# Side-chain edits in a nanobody against a LytR/AlgR family regulator

This site asks a binder to cover greasy side chains on strands and a helix while satisfying the backbone polar groups and charges among them. The target is a LytR/AlgR family response regulator transcription factor from Flavihumibacter, possibly a single domain of it. All complexes are modeled, and the binding outcomes drawn from them are predictions rather than measurements.

Target: MKELVFRTAGKWELVLQEEIQYIESCNKLSKVVTVHREYLLSTPLQVLADHLPPDLFIKVHRSFIVSKLHIRGISKGSVLVADKELPISRLGRSELKQKCRMFV

Starting nanobody: QVQLVESGGGSVQAGGSLRLSCAASGKTLSTYDVGWFRQAPGKEREGVAALLWGDGETYYADSVKGRFTVSLDNAKNTVYLQMNSLKPEDTALYYCAAIKSPPFVDIYVSADIYWGQGTQVTVSA

In silico complex, binder last:
Amino acid sequence: MKELVFRTAGKWELVLQEEIQYIESCNKLSKVVTVHREYLLSTPLQVLADHLPPDLFIKVHRSFIVSKLHIRGISKGSVLVADKELPISRLGRSELKQKCRMFV
Amino acid sequence: QVQLVESGGGSVQAGGSLRLSCAASGKTLSTYDVGWFRQAPGKEREGVAALLWGDGETYYADSVKGRFTVSLDNAKNTVYLQMNSLKPEDTALYYCAAIKSPPFVDIYVSADIYWGQGTQVTVSA
């Protein structure tokens, strides 16, 4: 099980990679949505995409990174992640199709 | 790459003090964020104290502020946690961590985190 550490004002918070459902760009911040709670990071979404394990986290839209572990369904223009329907770009759809073959 | 070995744990009565040490080998800690986590039985591992590379900013969990102090001795390549006014709820396995911190990042990934094996602290009433 792989750990992440979030550096928030006043403390370090340990978060497991498997707990992250998706990450959303929000007002110049990155909102990390986990099964337990949400975290706001000042790290830009693209920087997160570059540093997170690419076999687990997929940037599907300019505003969204999704965890493969929490994908419930994929359609032409969207992905269902933990009961939330998120948009996907043409490039994001291509990357999902490549990685879906590894899961099917 | 970085190998961390904690020491200084043990049993102490409430109100007592302990000083944990974390000796590093392989790389110098002078360019790492360093600190301490702890895990009590049946609880999640939580951050206790951190000392950030660069400006030397420190962070403490609310439950330990004013009682614990984190420090780094660059000459000895050793991170310390001075624990004063110990309480039974401080009983836990304490882990040292050394973390690479790129600019603009408030997240550390597993590949950048080096953990020690842990040292037990037990505080009796």
């Amino acid at each position: 099980m792989k750990e992440l550490v979030f550096r928030t004002a006043g403390k370090w918070e340990l978060v497991l990679q498997e707990e992250i459902q998706y990450i959303e760009s929000c007002n110049k911040l990155s909102k990390v949505v986990t099964v337990h709670r949400e975290y706001l990071l000042s790290t830009p979404l693209q920087v997160l995409a570059d540093h997170l394990p690419p076999d687990l986290f997929i940037k599907v839209h300019r505003s969204f990174i999704v965890s493969k572990l929490h994908i419930r369904g994929i359609s032409k223009g969207s992905v269902l992640v933990a009961d939330k329907e998120l948009p996907i770009s043409r490039l994001g759809r291509s990357e999902l199709k490549q990685k879906c073959r590894m899961f099917v | 790459q970085v190998q961390l070995v904690e020491s200084g744990g043990g049993s102490v009565q409430a109100g007592g003090s302990l000083r944990l040490s974390c000796a590093a080998s392989g790389k110098t800690l002078s360019t790492y964020d360093v600190g301490w986590f702890r895990q009590a039985p049946g609880k999640e591992r939580e951050g206790v104290a951190a000392l950030l590379w660069g400006d030397g900013e420190t962070y403490y969990a609310d439950s330990v502020k004013g009682r614990f102090t984190v420090s780094l001795d660059n000459a000895k390549n050793t991170v310390y946690l001075q624990m004063n006014s110990l309480k039974p709820e401080d009983t836990a396995l304490y882990y040292c961590a050394a973390i690479k911190s790129p600019p603009f990042v408030d997240i550390y990934v597993s590949a950048d985190i080096y953990w020690g094996q842990g040292t037990q602290v037990t505080v009796s009433a």

Numbering is sequential along each chain. Every edit is in the nanobody, and each variant is compared with the baseline, the best design so far.

## D33→G/G35→N/Y59→L/S110→L

The predicted effect of D33→G/G35→N/Y59→L/S110→L is negative, and the variant has no reliable placement. In the baseline, CDR1's D33 pairs with target R7, G35 grazes target W12, CDR2's Y59 rests on target G10, and CDR3's S110 hydrogen-bonds to target E3. Losing the salt bridge may matter, but no edit is isolated.

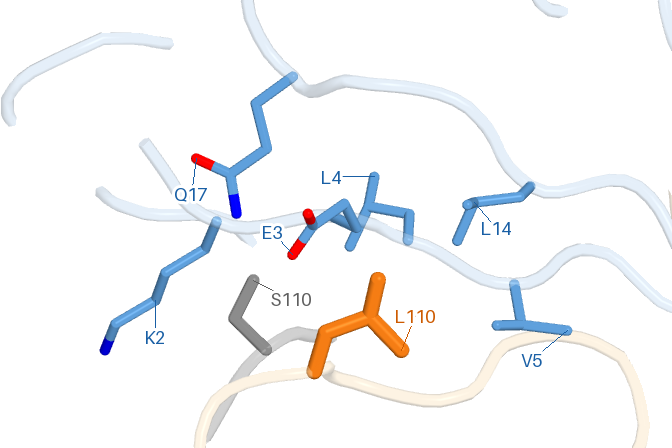
S110→L beside target K2, E3 and L4, with the old side chain gray, the new one orange and target residues blue. Only one of the repeated predictions is pictured each time, with dashes for its possible hydrogen bonds; only those that persist from model to model count as bonds in the text.

## L52→Q/Y59→W/I113→A

L52→Q/Y59→W/I113→A is less likely to bind, by the model, which leaves its position uncertain. The edits put a polar group against target R7 and W12, a larger ring by target G10, and a shorter side chain over target V5. Poorer hydrophobic packing is a plausible cause.

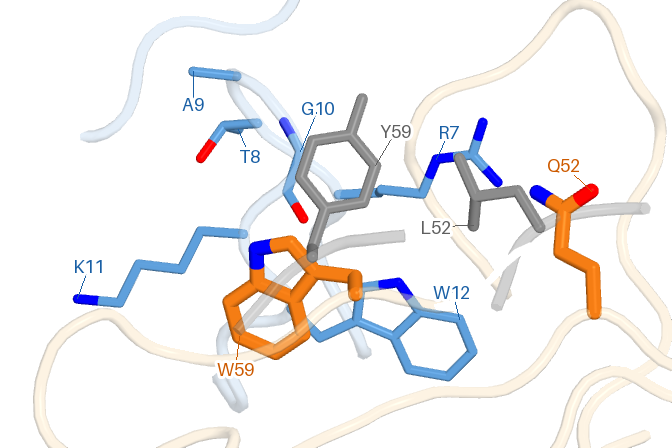
Y59→W and L52→Q near target R7, G10 and W12.

## D106→T

For D106→T, in CDR3, the predicted effect is negative. The aspartate hydrogen-bonds to the backbones and side chains of target S42 and T43, a network that neutral, branched threonine probably cannot reproduce. No dependable complex emerges.

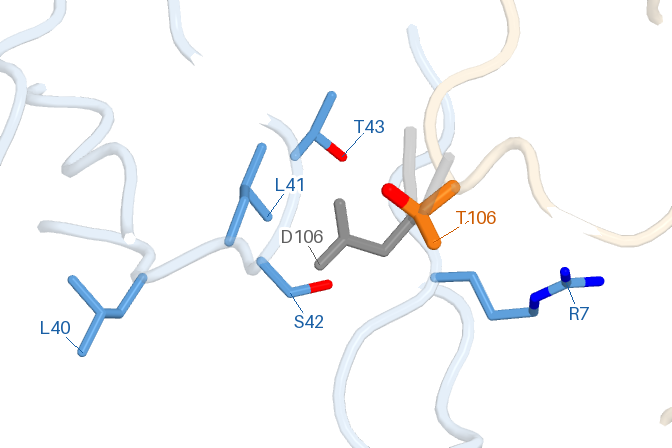
D106→T beside target R7, S42 and T43.

## V105→I

V105→I is more likely to bind, by the model, and becomes the baseline. Valine only brushes target R7 and T43, whereas isoleucine lies against target H51 on the helix. The extra carbon appears to provide useful reach.

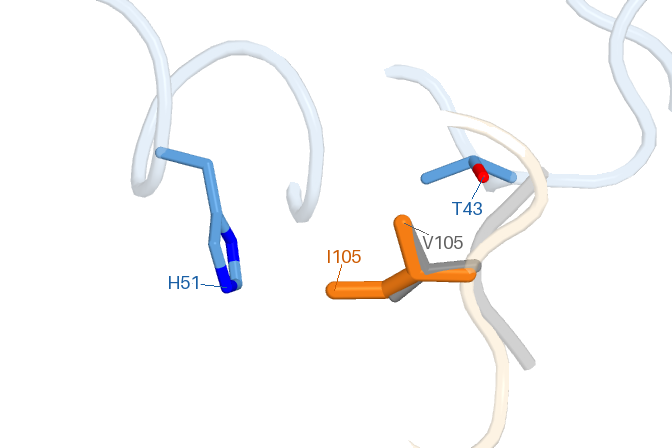
V105→I with target T43 and H51.

## I105→T

With I105→T, the predicted effect is negative. The residue gains a backbone hydrogen bond to target R7 but leaves target H51, and binder Y108 stops packing against that arginine. A longer nonpolar side chain seems to suit this spot better.

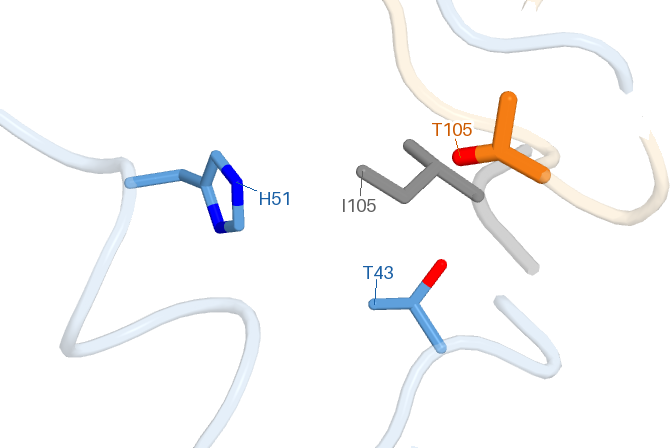
I105→T with target T43 and H51.

## A50→F/A97→W/I99→W/S110→K

A50→F/A97→W/I99→W/S110→K has a strongly negative predicted effect. Three large rings replace smaller side chains around target W12, and lysine replaces the serine bonded to target E3. Crowding could explain why the model cannot place this variant with confidence.

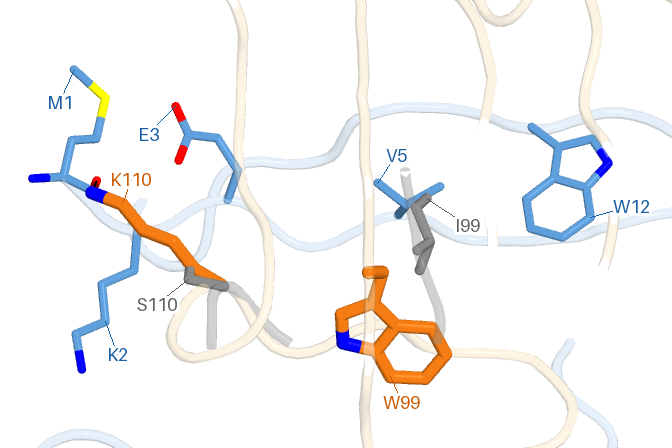
S110→K and I99→W near target E3, V5 and W12.

## S101→W/D106→V/I107→T

The model makes S101→W/D106→V/I107→T much less likely to bind and gives no trustworthy complex. Baseline S101 hydrogen-bonds to target R7, D106 to target S42 and T43, and I107 nestles among target F6, L41 and L48. Removing polar groups from two positions while adding one to a greasy patch probably mismatches both surfaces.

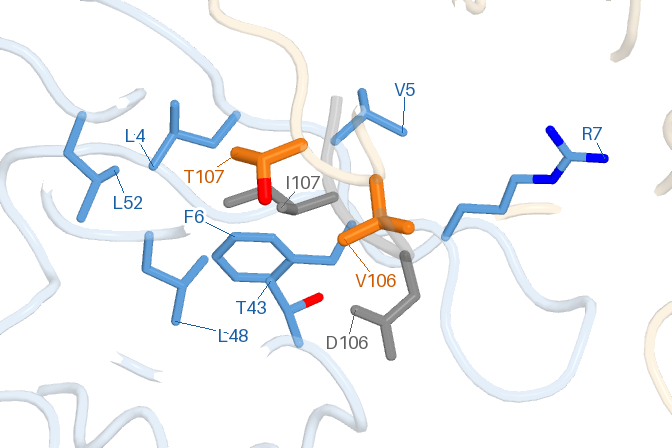
D106→V and I107→T among target F6, R7, T43 and L48.

## I99→L

The predicted effect of I99→L is positive, and the edit is carried forward. Both isomers, in CDR3, lie against target V5 and W12, while binder Y108 loses its packing on target R7. These contacts do not explain the gain.

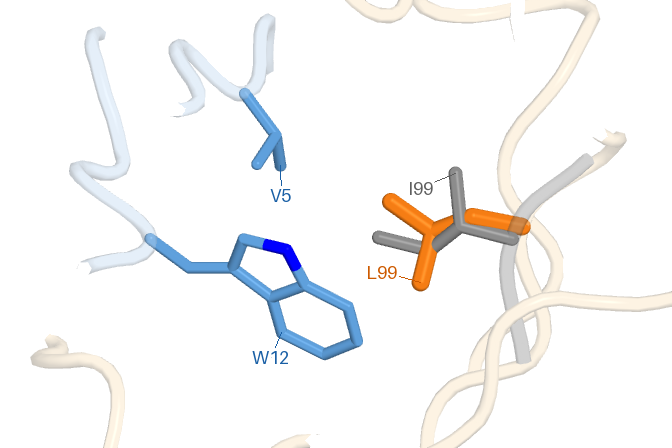
I99→L against target V5 and W12.

## D33→F/G35→R/L99→I/F104→N

D33→F/G35→R/L99→I/F104→N is far less likely to bind, by the model, and has no well-defined pose. It reverses the leucine edit, adds bulk and positive charge near target W12, and replaces a ring that skims target T43. Crowding at the tryptophan may contribute.

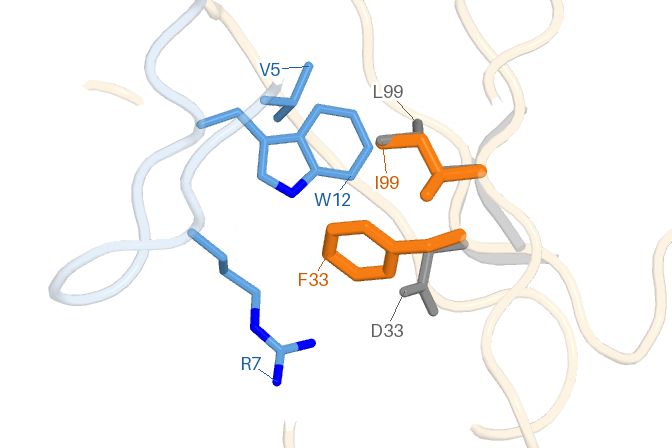
L99→I and D33→F near target V5, R7 and W12, with the variant laid onto the earlier design's pose.

## D106→T on the I105/L99 baseline

D106→T again has a negative predicted effect, this time with interpretable contacts. Threonine keeps its main-chain bonds to target R7 and T43 and a side-chain bond to the latter. It loses the bonds to the backbone of target S42 and T43, along with nearby packing, suggesting that one hydroxyl cannot replace the carboxylate.

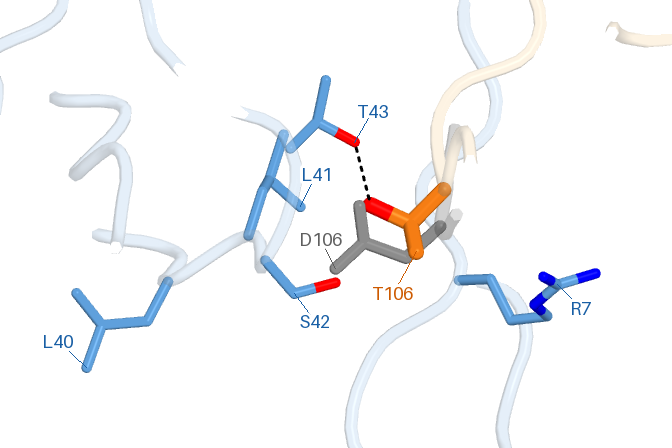
D106→T with target L41, S42 and T43.

## V34→A/L52→F/F104→G/S110→P

V34→A/L52→F/F104→G/S110→P has a positive predicted effect and becomes the baseline. F52 packs against target R7 and W12, where leucine had come to only graze the arginine. Position 110 shifts from target K2 to M1, while positions 34 and 104 remain marginal.

Elsewhere, binder D55 gains a salt bridge to target R7, binder Y59 reaches target K11, and binder V109 meets target P53. The broader coverage may explain the gain, which cannot be assigned to one edit.

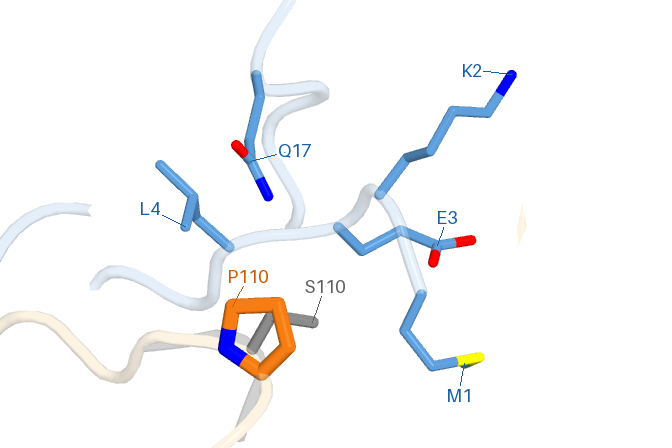
S110→P near target M1, K2 and L4.

## D106→M

By the model, D106→M is less likely to bind. Main-chain bonds to target R7 and T43 survive, but methionine makes none of the aspartate's side-chain hydrogen bonds. Binder I105 also leaves target T43, and new contact between binder P110 and target K2 apparently does not compensate.

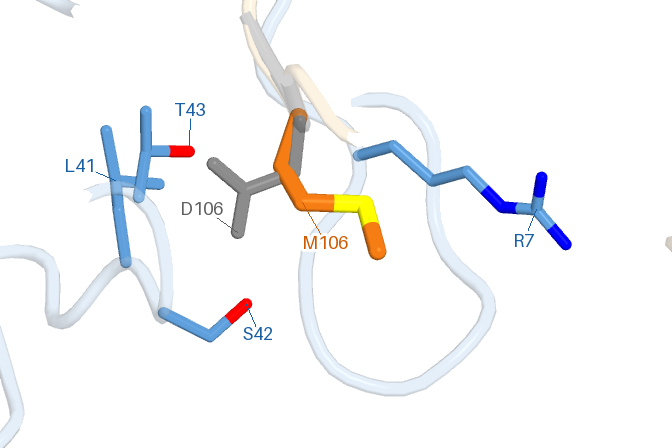
D106→M beside target R7, S42 and T43.

## L99→Y/G104→Y/I107→F/V109→W

The predicted effect of L99→Y/G104→Y/I107→F/V109→W is strongly negative. Neither tyrosine holds a lasting contact, so position 99 gives up target V5 and W12. F107 reaches more of the helix but loses target L41, and W109 keeps target H51 while losing L4, L52 and P53. Binder P102 and I105 also lose helix contacts, suggesting that the rings displace CDR3.

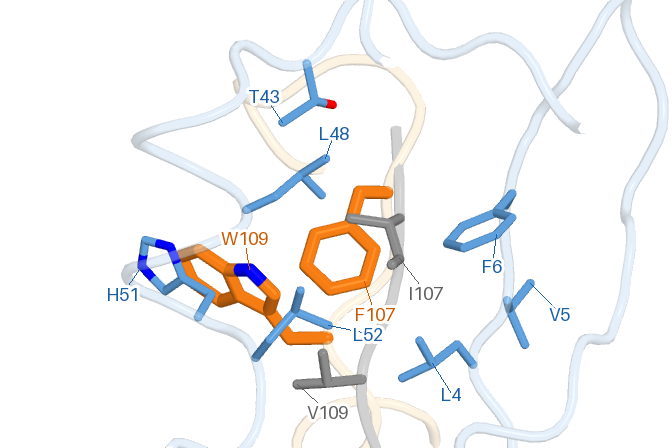
I107→F and V109→W among target L4, F6, L48 and H51.

## I113→L

I113→L, in CDR3, is less likely to bind, by the model. Either side chain covers target V5, and binder E57 even gains a salt bridge to target R7. The contacts leave this outcome unexplained.

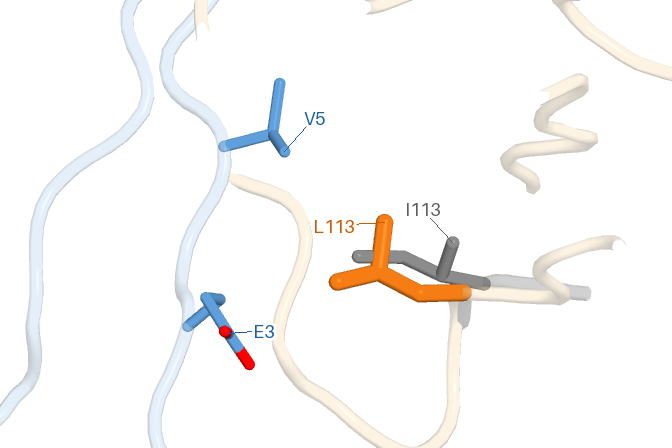
I113→L near target E3 and V5.

## G35→R/D55→F/L99→W/V109→I

For G35→R/D55→F/L99→W/V109→I, the predicted effect is strongly negative, with no credible placement. The edits remove the acid paired with target R7, add bulk near target W12, and lengthen the valine seated among target L4, H51, L52 and P53. Lost charge pairing and crowding are both possible causes.

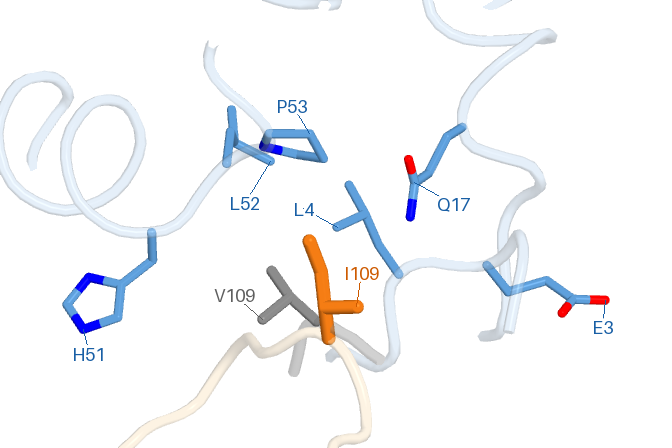
V109→I among target L4, H51, L52 and P53.

## E57→S/S101→P/P102→H

E57→S/S101→P/P102→H is more likely to bind, by the model, and all three edits are kept. Position 57 still only skirts target R7, P101 has no persistent contact, and H102 takes over packing against target H51. Binder P110 and I113 both gain target L4, so a better-seated CDR3 may be responsible.

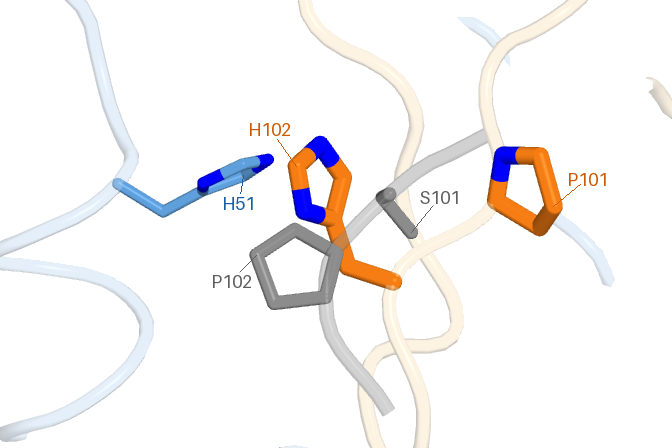
P102→H and S101→P near target H51.

## D33→G/I105→L/I107→T

D33→G/I105→L/I107→T is much less likely to bind, by the model, and its pose is unresolved. Baseline D33 now scarcely meets target W12, whereas I105 covers target T43, V47 and H51, and I107 covers target F6, L41 and L48. Disturbing these two hydrophobic contacts is the likelier cause, though the edits are not separated.

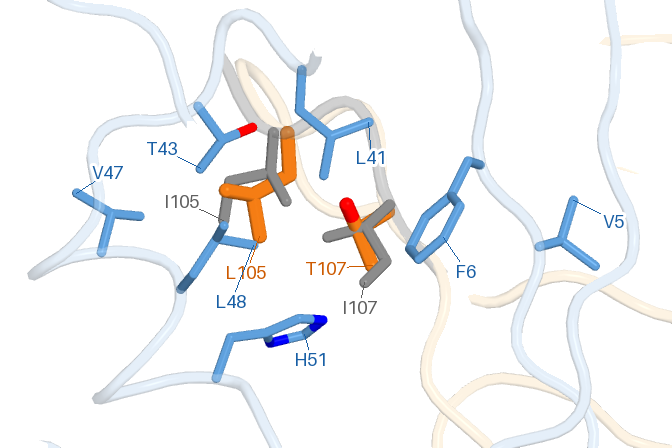
I107→T and I105→L among target F6, L41, V47 and H51.

## What the target wants from a binder

The best design carries V34→A/L52→F/E57→S/I99→L/S101→P/P102→H/F104→G/V105→I/S110→P. It is far more likely to bind than the start, by the model, and its interface is confidently predicted.

Final nanobody: QVQLVESGGGSVQAGGSLRLSCAASGKTLSTYDAGWFRQAPGKEREGVAALFWGDGSTYYADSVKGRFTVSLDNAKNTVYLQMNSLKPEDTALYYCAALKPHPGIDIYVPADIYWGQGTQVTVSA

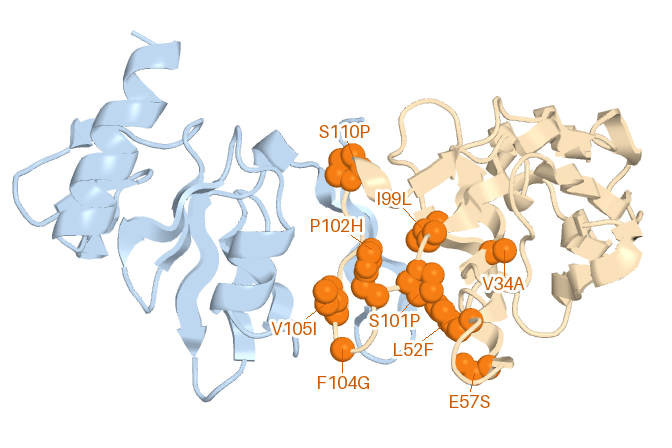
The final complex, with the target pale blue, the binder pale orange and side chains that differ from the start as orange spheres.

The predictions favor a CDR3 that pairs with the target's strand, through main-chain bonds from binder D106 to target R7 and from binder Y108 to target V5. Position 106 wants aspartate, whose carboxylate bonds to target S42 and T43; threonine and methionine both fare worse.

Around this polar anchor, the model prefers moderately sized aliphatic side chains. Single edits support isoleucine at 105 against the helix, leucine at 99 over target V5 and W12, and isoleucine at 113. Binder I107 and V109 cover the hydrophobic patch between strands and helix, though they are changed only in combinations.

The best model also places binder F37 and F52 against target W12, and pairs binder D55 with target R7. The predictions disfavor shortening position 105 to threonine and, on the weaker evidence of combined edits, crowding target W12 from positions 35, 50, 97 or 99, putting threonine at 107, or placing large rings at 107 and 109.